# Antibody Fv designs against a Bacillaceae anti-sigma B factor antagonist

Target, the anti-sigma B factor antagonist from Bacillaceae: MLEINSTSVADKSMTVFLSGYIDITTASILTTYVEQLDELHHKTLSLNFKDVSFIDSTGIGAILKIIFSSQDQDFEVKLEEMSTELKDILEMVGVFRILEAVQRD

Starting Fv, numbered sequentially along each chain: VH: QVQLVQSGAEVKKPGSSVKVSCKASGYGVTSNYINWVRQAPGQGLEWMGEIDLESGDTYYNEKFKAKATITADKSTSTAYMELSSLRSEDTAVYYCARPKYKGLYFFPYWGQGTTVTVSS VL: DIQMTQSPSSLSASVGDRVTITCRASQDILIYLNWYQQKPGKAPKLLIYYVTILQSGVPSRFSGSGSGTDFTFTISSLQPEDIATYFCQQSYELPLTFGGGTKVEIK

Backbone model:
């Protein structure tokens, strides 16, 4: 189960709060939610993982899809408040290295 | 847009050498790496190596290290691959390919291919 | 080197059929798998990267799934223009390696 809420923080940023599981059953809920947000052009999209308890490879794919779409739609992505376990998983897969490569300069 | 334009087809005798070129143009990519991939007739794709057009740094597939020499001319944004001591087994189409992002090895950009035919 | 085993080597299907191609890696490559289409006399064309992400301009009938060592490429409804050879490619480590290809034909 995945619950998603968002808030706009000033004109230049938006935070999307994720709660629950990001896996094969919910990954499309996340990507669809982000695709339907109001224009992100020139803004920062922060994904907040404080209440995320599980992620699998399909969920990581959803995060990567958002990261790559940020290049196409000219917005910045930040990944925030990951648990130590989640951060270790994303580091092992190379998500932070990929994010840096996409957003270089 | 990003383009990779390769030199024309070559017919060579065994024992000779050939130098294939790949000229890169366009912007909107952060990677200056050019990758070389070969395809022998009726066979799959084999990655041969890469070069950074900016620094000249190379990395070779060990299988091709004695056969191929990859070089670059930064001033013309052109990569070269020289194949030495050609044998009939070197008959193939040779492609250059370019990633969009430095360090990420998926290739949205390909040259048109250069056919090298080695025959007596 | 990481060996990529692709199956089947060829298949025939009717227009509108669902087509499925599999790719197996000799070791865990996580999500570092890409798919290419190649038509005769043409360079490969990137369709999918990181298992599931469609390259810009690629029709939604193409999709990918899997992780680790077992990966699947699907065409949900085969079209005449999809006649081609399809290759998987791992990007987990150098040297980069490709599957042997799957030739797709129309009955």
């Amino acid at each position: 189960m995945l619950e998603i809420n968002s808030t706009s923080v000033a004109d230049k940023s938006m935070t999307v709060f994720l709660s629950g599981y990001i896996d094969i059953t919910t990954a499309s809920i996340l990507t669809t939610y982000v695709e339907q947000l109001d224009e992100l052009h020139h803004k920062t999209l922060s994904l907040n993982f404080k209440d995320v308890s599980f992620i699998d490879s399909t969920g990581i794919g959803a995060i990567l899809k958002i990261i790559f779409s940020s290049q196409d739609q000219d917005f910045e992505v930040k990944l925030e408040e990951m648990s130590t376990e989640l951060k270790d998983i994303l580091e092992m897969v190379g998500v932070f290295r990929i994010l840096e490569a996409v957003q270089r300069d | 847009q990003v383009q990779l334009v390769q030199s024309g087809a070559e017919v060579k005798k065994p024992g000779s050498s050939v130098k294939v070129s790949c000229k890169a143009s366009g912007y909107g990519v952060t990677s200056n790496y050019i990758n070389w991939v070969r395809q022998a007739p009726g066979q799959g794709l084999e990655w041969m190596g890469e070069i950074d057009l900016e620094s000249g740094d190379t990395y070779y597939n060990e299988k091709f290290k004695a056969k191929a020499t990859i070089t670059a001319d930064k001033s013309t944004s052109t990569a070269y691959m020289e194949l030495s001591s050609l044998r009939s087994e070197d008959t193939a189409v040779y492609y250059c390919a370019r990633p969009k992002y430095k360090g990420l090895y998926f290739f949205p950009y390909w040259g048109q291919g250069t056919t090298v035919t080695v025959s007596s | 080197d990481i060996q990529m085993t692709q199956s089947p080597s060829s298949l025939s299907a009717s227009v509108g059929d669902r087509v499925t191609i599999t790719c197996r890696a000799s070791q865990d490559i996580l999500i570092y798998l890409n798919w290419y289409q190649q038509k005769p006399g043409k360079a490969p064309k990137l369709l999918i990267y990181y298992v599931t992400i469609l390259q810009s301009g690629v029709p939604s009938r193409f999709s990918g799934s899997g992780s680790g060592t077992d990966f699947t490429f699907t065409i949900s409804s085969l079209q005449p223009e999809d006649i081609a050879t399809y290759f998987c490619q791992q990007s987990y480590e150098l040297p980069l390696t490709f599957g042997g290809g799957t030739k797709v034909e129309i009955k």

All structures and binding effects described here are computed predictions, not measurements.

## Heavy-chain CDR-H1 and CDR-H3

Design 1 introduces H:N32→R and H:G103→S (H: and L: mark the antibody's heavy and light chains; target residues have no prefix). Computed binding goes up, and the design becomes the running best. H:32 has no stable target contact with either side chain, and H:S103 keeps the backbone hydrogen bond that glycine makes to R97, so the contacts do not explain the gain.

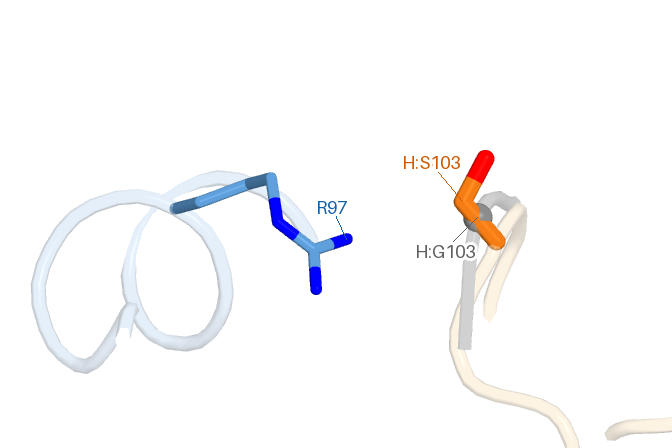
H:G103→S beside R97, with the old side chain in gray, the new one in orange and the target in blue. These views use one predicted model apiece and draw its polar contacts as dashes; only those that persist from model to model count as bonds in the text.

Design 2 adds H:S103→D, H:Y105→N and L:L96→F. The combination is predicted to improve binding and is carried forward. H:D103 retains the backbone bond to R97, while H:105 and L:96 make no lasting target contact before or after. H:Y101 gains packing against A101 but loses a hydrogen bond to Q71, and a salt bridge between H:K100 and D72 disappears. An aspartate near R97 may be electrostatically favorable, although no single mutation can be credited.

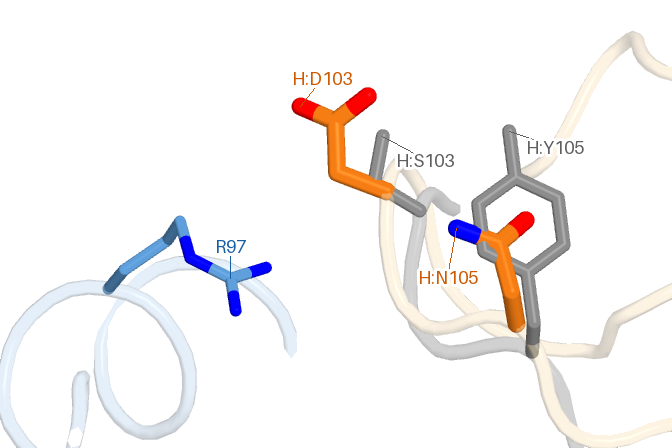
H:S103→D and H:Y105→N, shown with R97.

Design 3 combines H:K102→S with H:D103→G. Computed binding goes down, so design 2 remains the running best. H:K102 only grazes A101, and the serine grazes A101 and R104. The backbone bond from H:103 to R97 persists. Losing a negative charge near the target's arginines could contribute, but the two mutations are not separated.

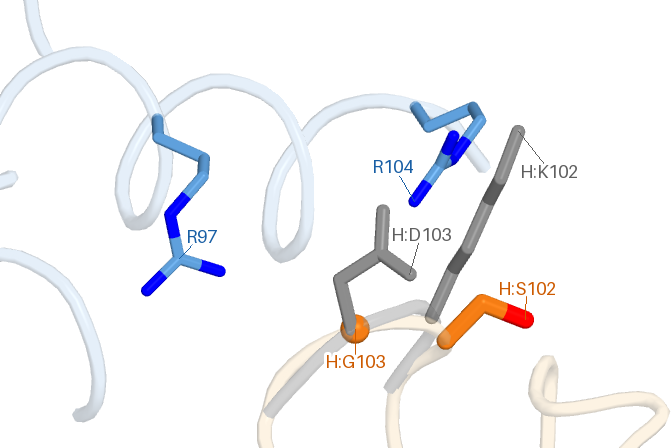
H:K102→S and H:D103→G, shown with R97 and R104.

Design 4 makes the single mutation H:V29→A, which is predicted to be harmless but brings no gain and is not kept. Neither valine nor alanine at this CDR-H1 position engages the target, consistent with the lack of effect.

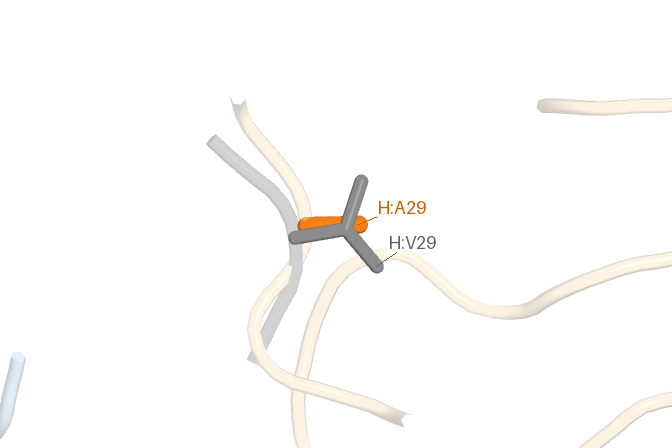
H:V29→A, with no target residue near enough to draw.

Design 5 pairs H:D103→E with the framework mutation L:Y49→W. The pair is predicted to be severely damaging and is dropped. In the running best, H:D103 bonds to R97 through its backbone and L:Y49 lies against F68, whereas the variant yields no reliable binding mode. Both replacements keep the chemical class but add size, so crowding at either site is a possible cause.

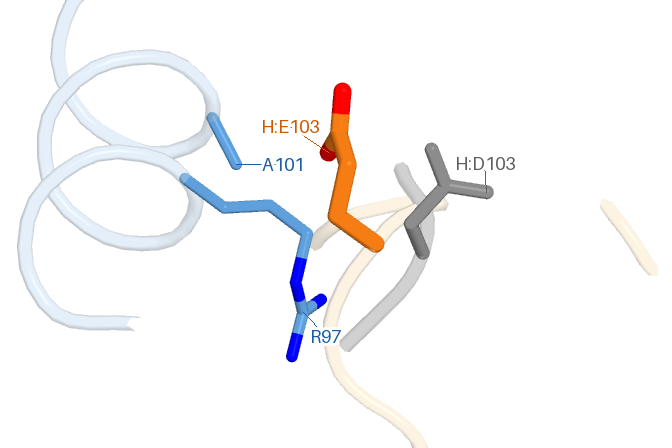
H:D103→E, overlaid on the pose of the running best, with R97 and A101.

Design 6 carries H:Y33→N alone. It is expected to help binding and becomes the running best. Neither residue holds a contact with the target, so the effect is presumably indirect, perhaps through how the neighboring loops settle. In this model, H:D103 no longer shows its bond to R97 and only brushes R104, while H:K102 lies near the like charge of R104.

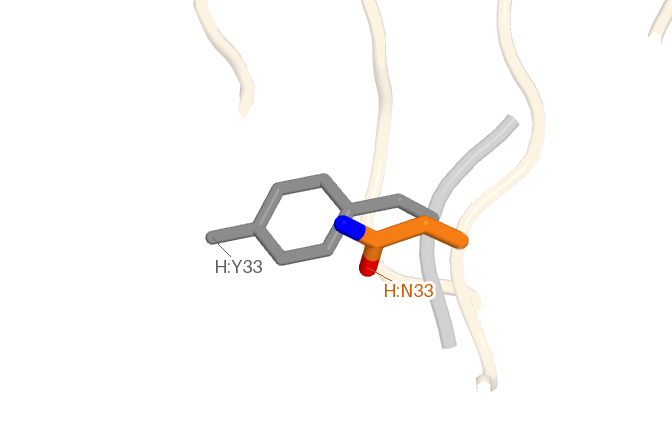
H:Y33→N, with no target residue within drawing range.

## CDR-H3 and the light-chain contacts around F68 and V93

Design 7 combines H:Y101→I, H:K102→Q and L:Y32→W. Computed binding falls sharply, and design 6 is retained. The mutations remove the H:Y101 ring that rests on F68, Q71 and V102, the H:K102 charge near R104, and the L:Y32 side chain that hydrogen-bonds to the V93 backbone. The variant cannot be placed on the target with confidence. Any relief of charge repulsion is probably outweighed by replacing one or both tyrosines.

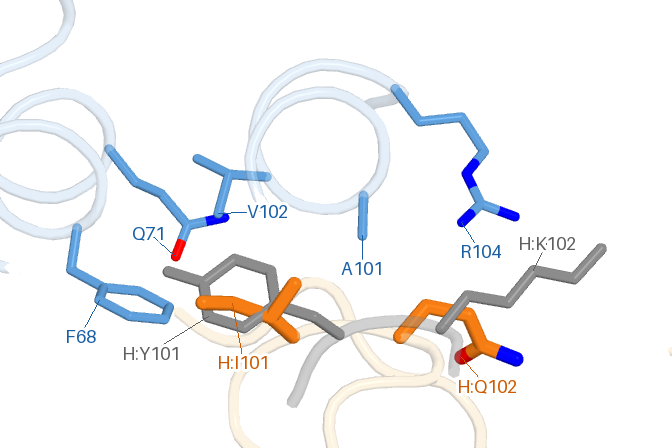
H:Y101→I and H:K102→Q, shown with F68, Q71, A101, V102 and R104.

Design 8, with H:L104→P and L:I53→S, is predicted to impair binding heavily and is discarded. Both original residues cover the target's helical surface: H:L104 meets F68, I98 and A101, and L:I53 meets L64, K65 and F68. No dependable complex emerges for the variant. Proline restricts the loop backbone and serine is small and polar, so the pair plausibly weakens nonpolar packing at two points around F68.

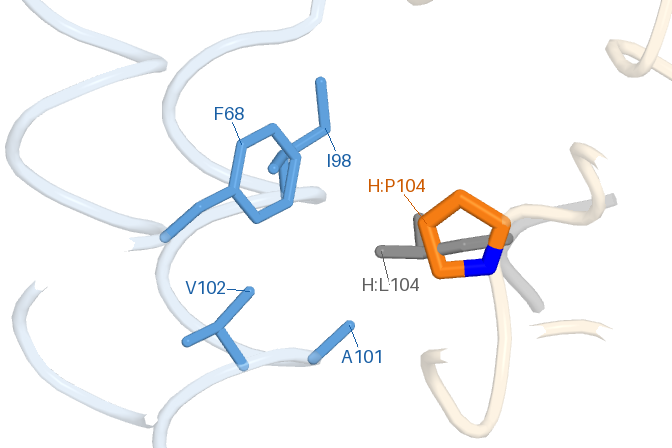
H:L104→P, shown with F68, I98, A101 and V102.

Design 9 introduces L:L30→F, L:I53→N and L:Y92→L. Together they are expected to hurt binding greatly, and none is kept. L:F30 packs against M92 and V93, which leucine only skims, and L:I31 gains contact with L64. However, L:N53 is left with only marginal contact to L64, K65 and F68. L:92 has no stable contact in either form. The loss at L:53 is the most visible explanation, though it is not isolated.

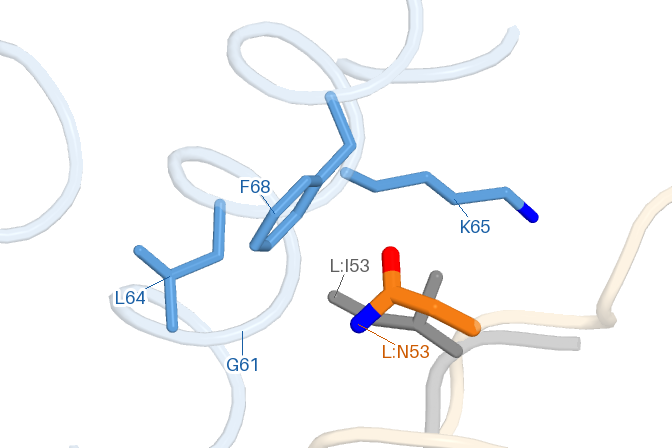
L:I53→N, shown with G61, L64, K65 and F68.

Design 10 tests L:Y50→Q in CDR-L2 by itself. The mutation is predicted to be very harmful and is rejected. Glutamine still reaches F68 and I98, but it offers a flexible polar amide in place of a broad aromatic face, probably a poorer match for these hydrophobic residues. L:Y32 also loses its hydrogen bond to the V93 backbone. New contacts of L:I31 with I98 and L:Y32 with R97 do not compensate, nor does the return of the salt bridge from H:K100 to D72.

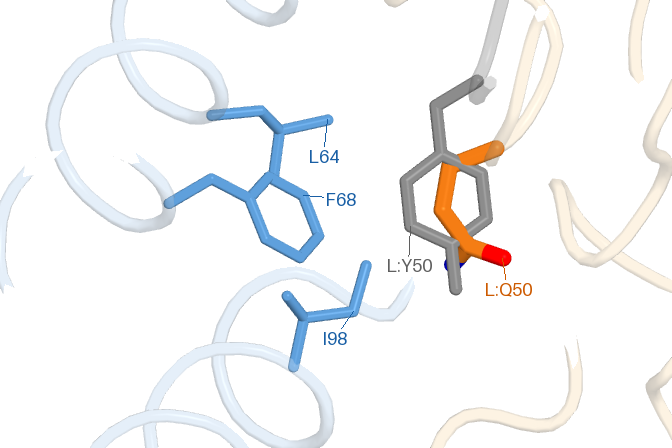
L:Y50→Q, shown with L64, F68 and I98.

Design 11 brings together H:D103→S, L:I31→W and L:Y50→N. Computed binding drops steeply, leaving design 6 in place. Beforehand, H:D103 brushes R104, L:I31 sits against V93, and L:Y50 covers F68 and I98; afterwards, the binding mode is too uncertain to assign contacts. Design 10 suggests that losing the L:50 ring could be enough, although a bulky tryptophan beside V93 may add to the cost.

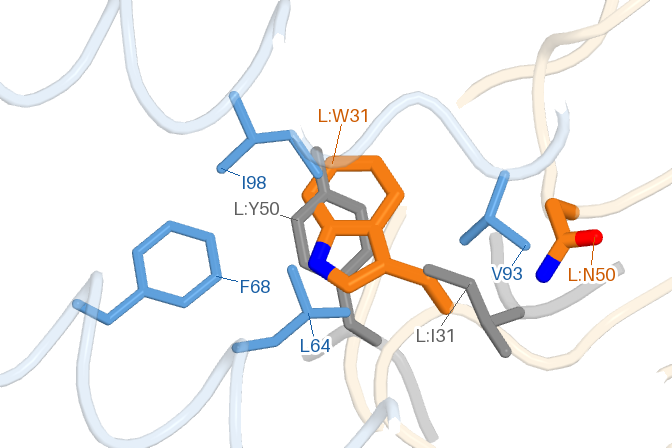
L:I31→W and L:Y50→N, shown with L64, F68, V93 and I98.

## CDR-L3

Design 12 restores the starting residue with L:F96→L. The reversion is predicted to be tolerated, with no net change, and the running best keeps L:F96. Neither side chain has a persistent target contact, although the salt bridge from H:K100 to D72 forms and L:Y50 reaches L64. This suggests that the gain in design 2 owes more to its heavy-chain mutations.

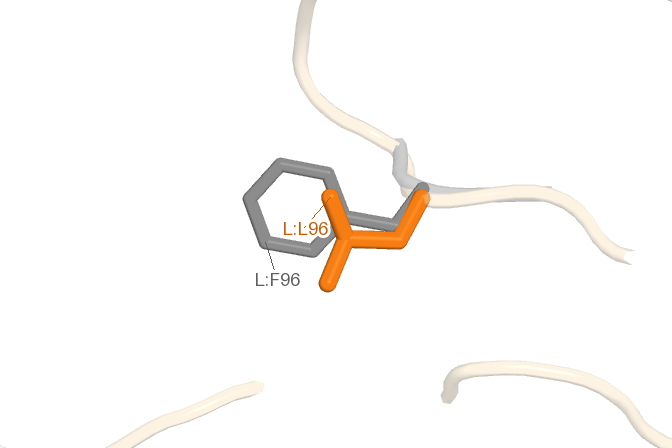
L:F96→L, with no target residue close enough to show.

## Light-chain position 49 and the heavy-chain loops

Design 13 contains H:T30→N, L:Y49→I and L:I53→Q. The set is predicted to be strongly damaging and is not adopted. H:N30 hydrogen-bonds to the backbone of A101, which threonine hardly reaches, and packs against D105. L:Q53 bonds to the backbones of G61 and K65 and still meets L64 and K65, but gives up F68. L:I49 stays on F68, while H:L104 and H:F106 both lose it. The added hydrogen bonds apparently cannot replace the packing around this ring.

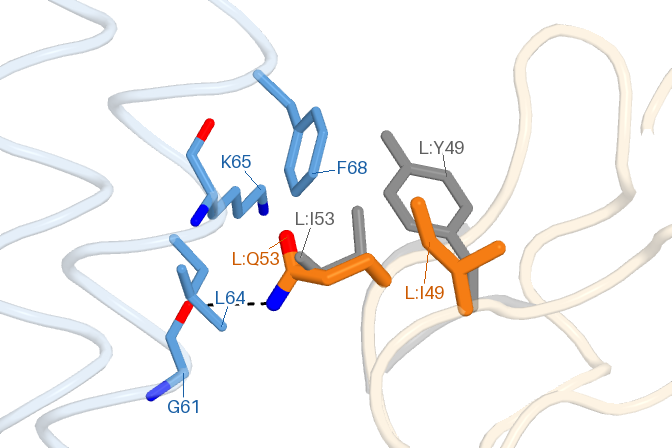
L:I53→Q and L:Y49→I, shown with G61, L64, K65 and F68.

Design 14 pairs H:L104→P with L:Y49→F. Computed binding goes far down, and the pair is set aside. L:F49 keeps the contact with F68, but proline holds none of leucine's contacts with F68, I98 and A101. H:Y101 also loses V102, and L:I53 loses F68 while gaining G61. The salt bridge from H:K100 to D72 and packing of L:Y50 on L64 appear without offsetting these losses.

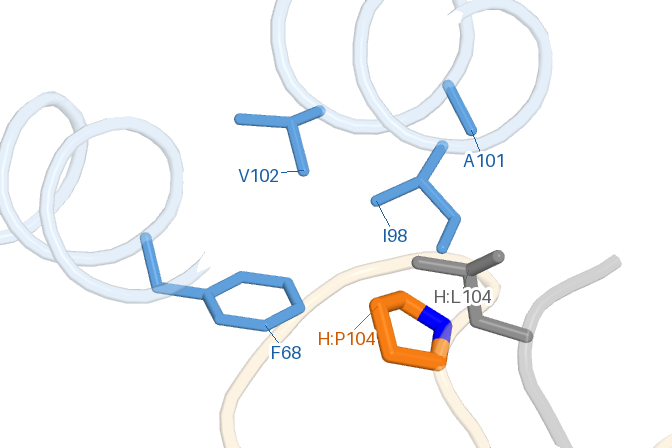
H:L104→P, shown with F68, I98, A101 and V102.

Design 15 isolates L:Y49→F. It is predicted to leave binding essentially unchanged, so the running best keeps its tyrosine. Both rings lie against F68, and the hydroxyl appears dispensable. By inference, the large loss in design 14 comes mainly from H:L104→P.

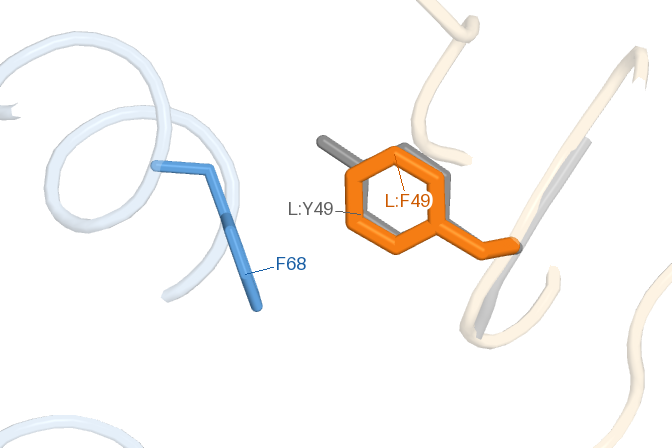
L:Y49→F beside F68.

Design 16 combines H:T30→S and L:Y49→T. These mutations are expected to hurt binding and are not carried forward. H:30 skims A101 with either residue, whereas the short L:T49 no longer reaches F68. H:Y101 regains its hydrogen bond to Q71 and L:Y50 picks up L64, but the missing ring at L:49 probably matters more.

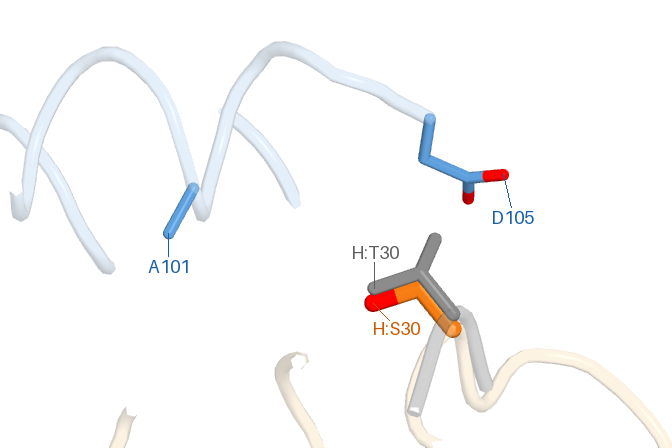
H:T30→S, shown with A101 and D105.

Design 17 makes two conservative mutations, H:Y101→F and H:L104→I. They are predicted to impair binding severely, and design 6 stands. H:F101 still meets F68, Q71 and V102, H:I104 still meets F68, I98 and A101, and H:K100 pairs with D72. These contacts do not account for the loss. The missing hydroxyl or the branching of isoleucine close to the backbone may disturb the fit.

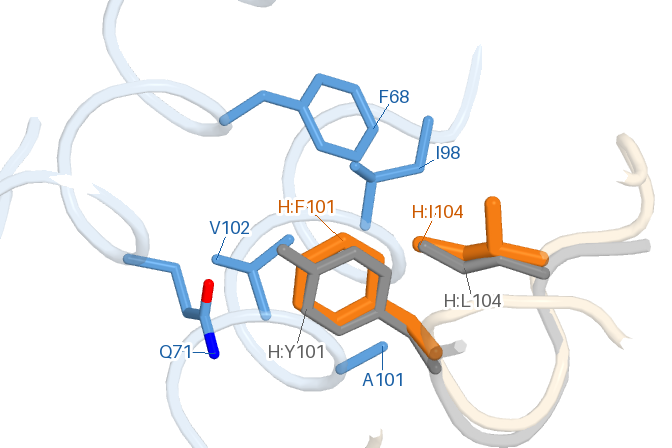
H:Y101→F and H:L104→I, shown with F68, Q71, I98, A101 and V102.

## The resulting interface

Design 6 is the best overall, with a confidently modelled interface and far better predicted binding than the starting Fv. It carries H:N32→R, H:Y33→N, H:G103→D, H:Y105→N and L:L96→F.

Its sequence: VH: QVQLVQSGAEVKKPGSSVKVSCKASGYGVTSRNINWVRQAPGQGLEWMGEIDLESGDTYYNEKFKAKATITADKSTSTAYMELSSLRSEDTAVYYCARPKYKDLNFFPYWGQGTTVTVSS VL: DIQMTQSPSSLSASVGDRVTITCRASQDILIYLNWYQQKPGKAPKLLIYYVTILQSGVPSRFSGSGSGTDFTFTISSLQPEDIATYFCQQSYELPFTFGGGTKVEIK

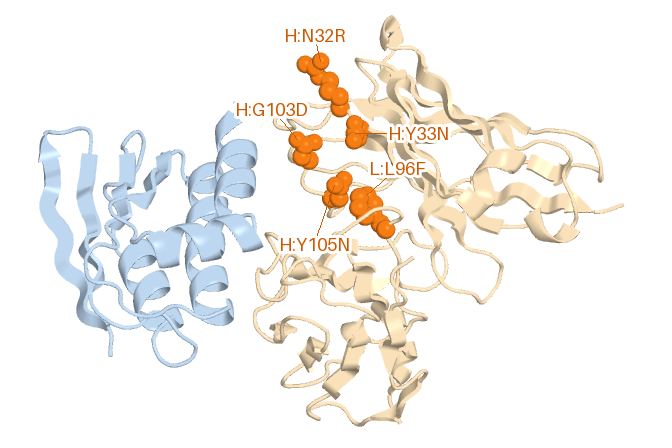
The whole final complex, with the target in pale blue, the binder in pale orange and the side chains that differ from the start as orange spheres.

The predictions favor a binder that surrounds the target's F68 with aromatic and aliphatic side chains, supplied here by H:Y101, H:L104, H:F106, L:Y49, L:Y50 and L:I53. The clearest evidence is for a ring at L:50, against F68 and I98, and for leucine over proline at H:104. Tyrosine and phenylalanine both suit L:49. Combined mutations also point to keeping tyrosine at H:101 and a nonpolar residue at L:53, against L64, K65 and F68. At V93, the favored model has packing from L:I31 and a hydrogen bond from L:Y32 to the target backbone.

The predicted gains come from positions with little direct side-chain contact: asparagine at H:33 helps on its own, and aspartate at H:103, near R97 and R104, is part of a favorable combination. The predictions argue against small or polar replacements around F68, against trading that packing for extra hydrogen bonds or a salt bridge to D72, and against changing H:Y101 and H:L104 together, even conservatively.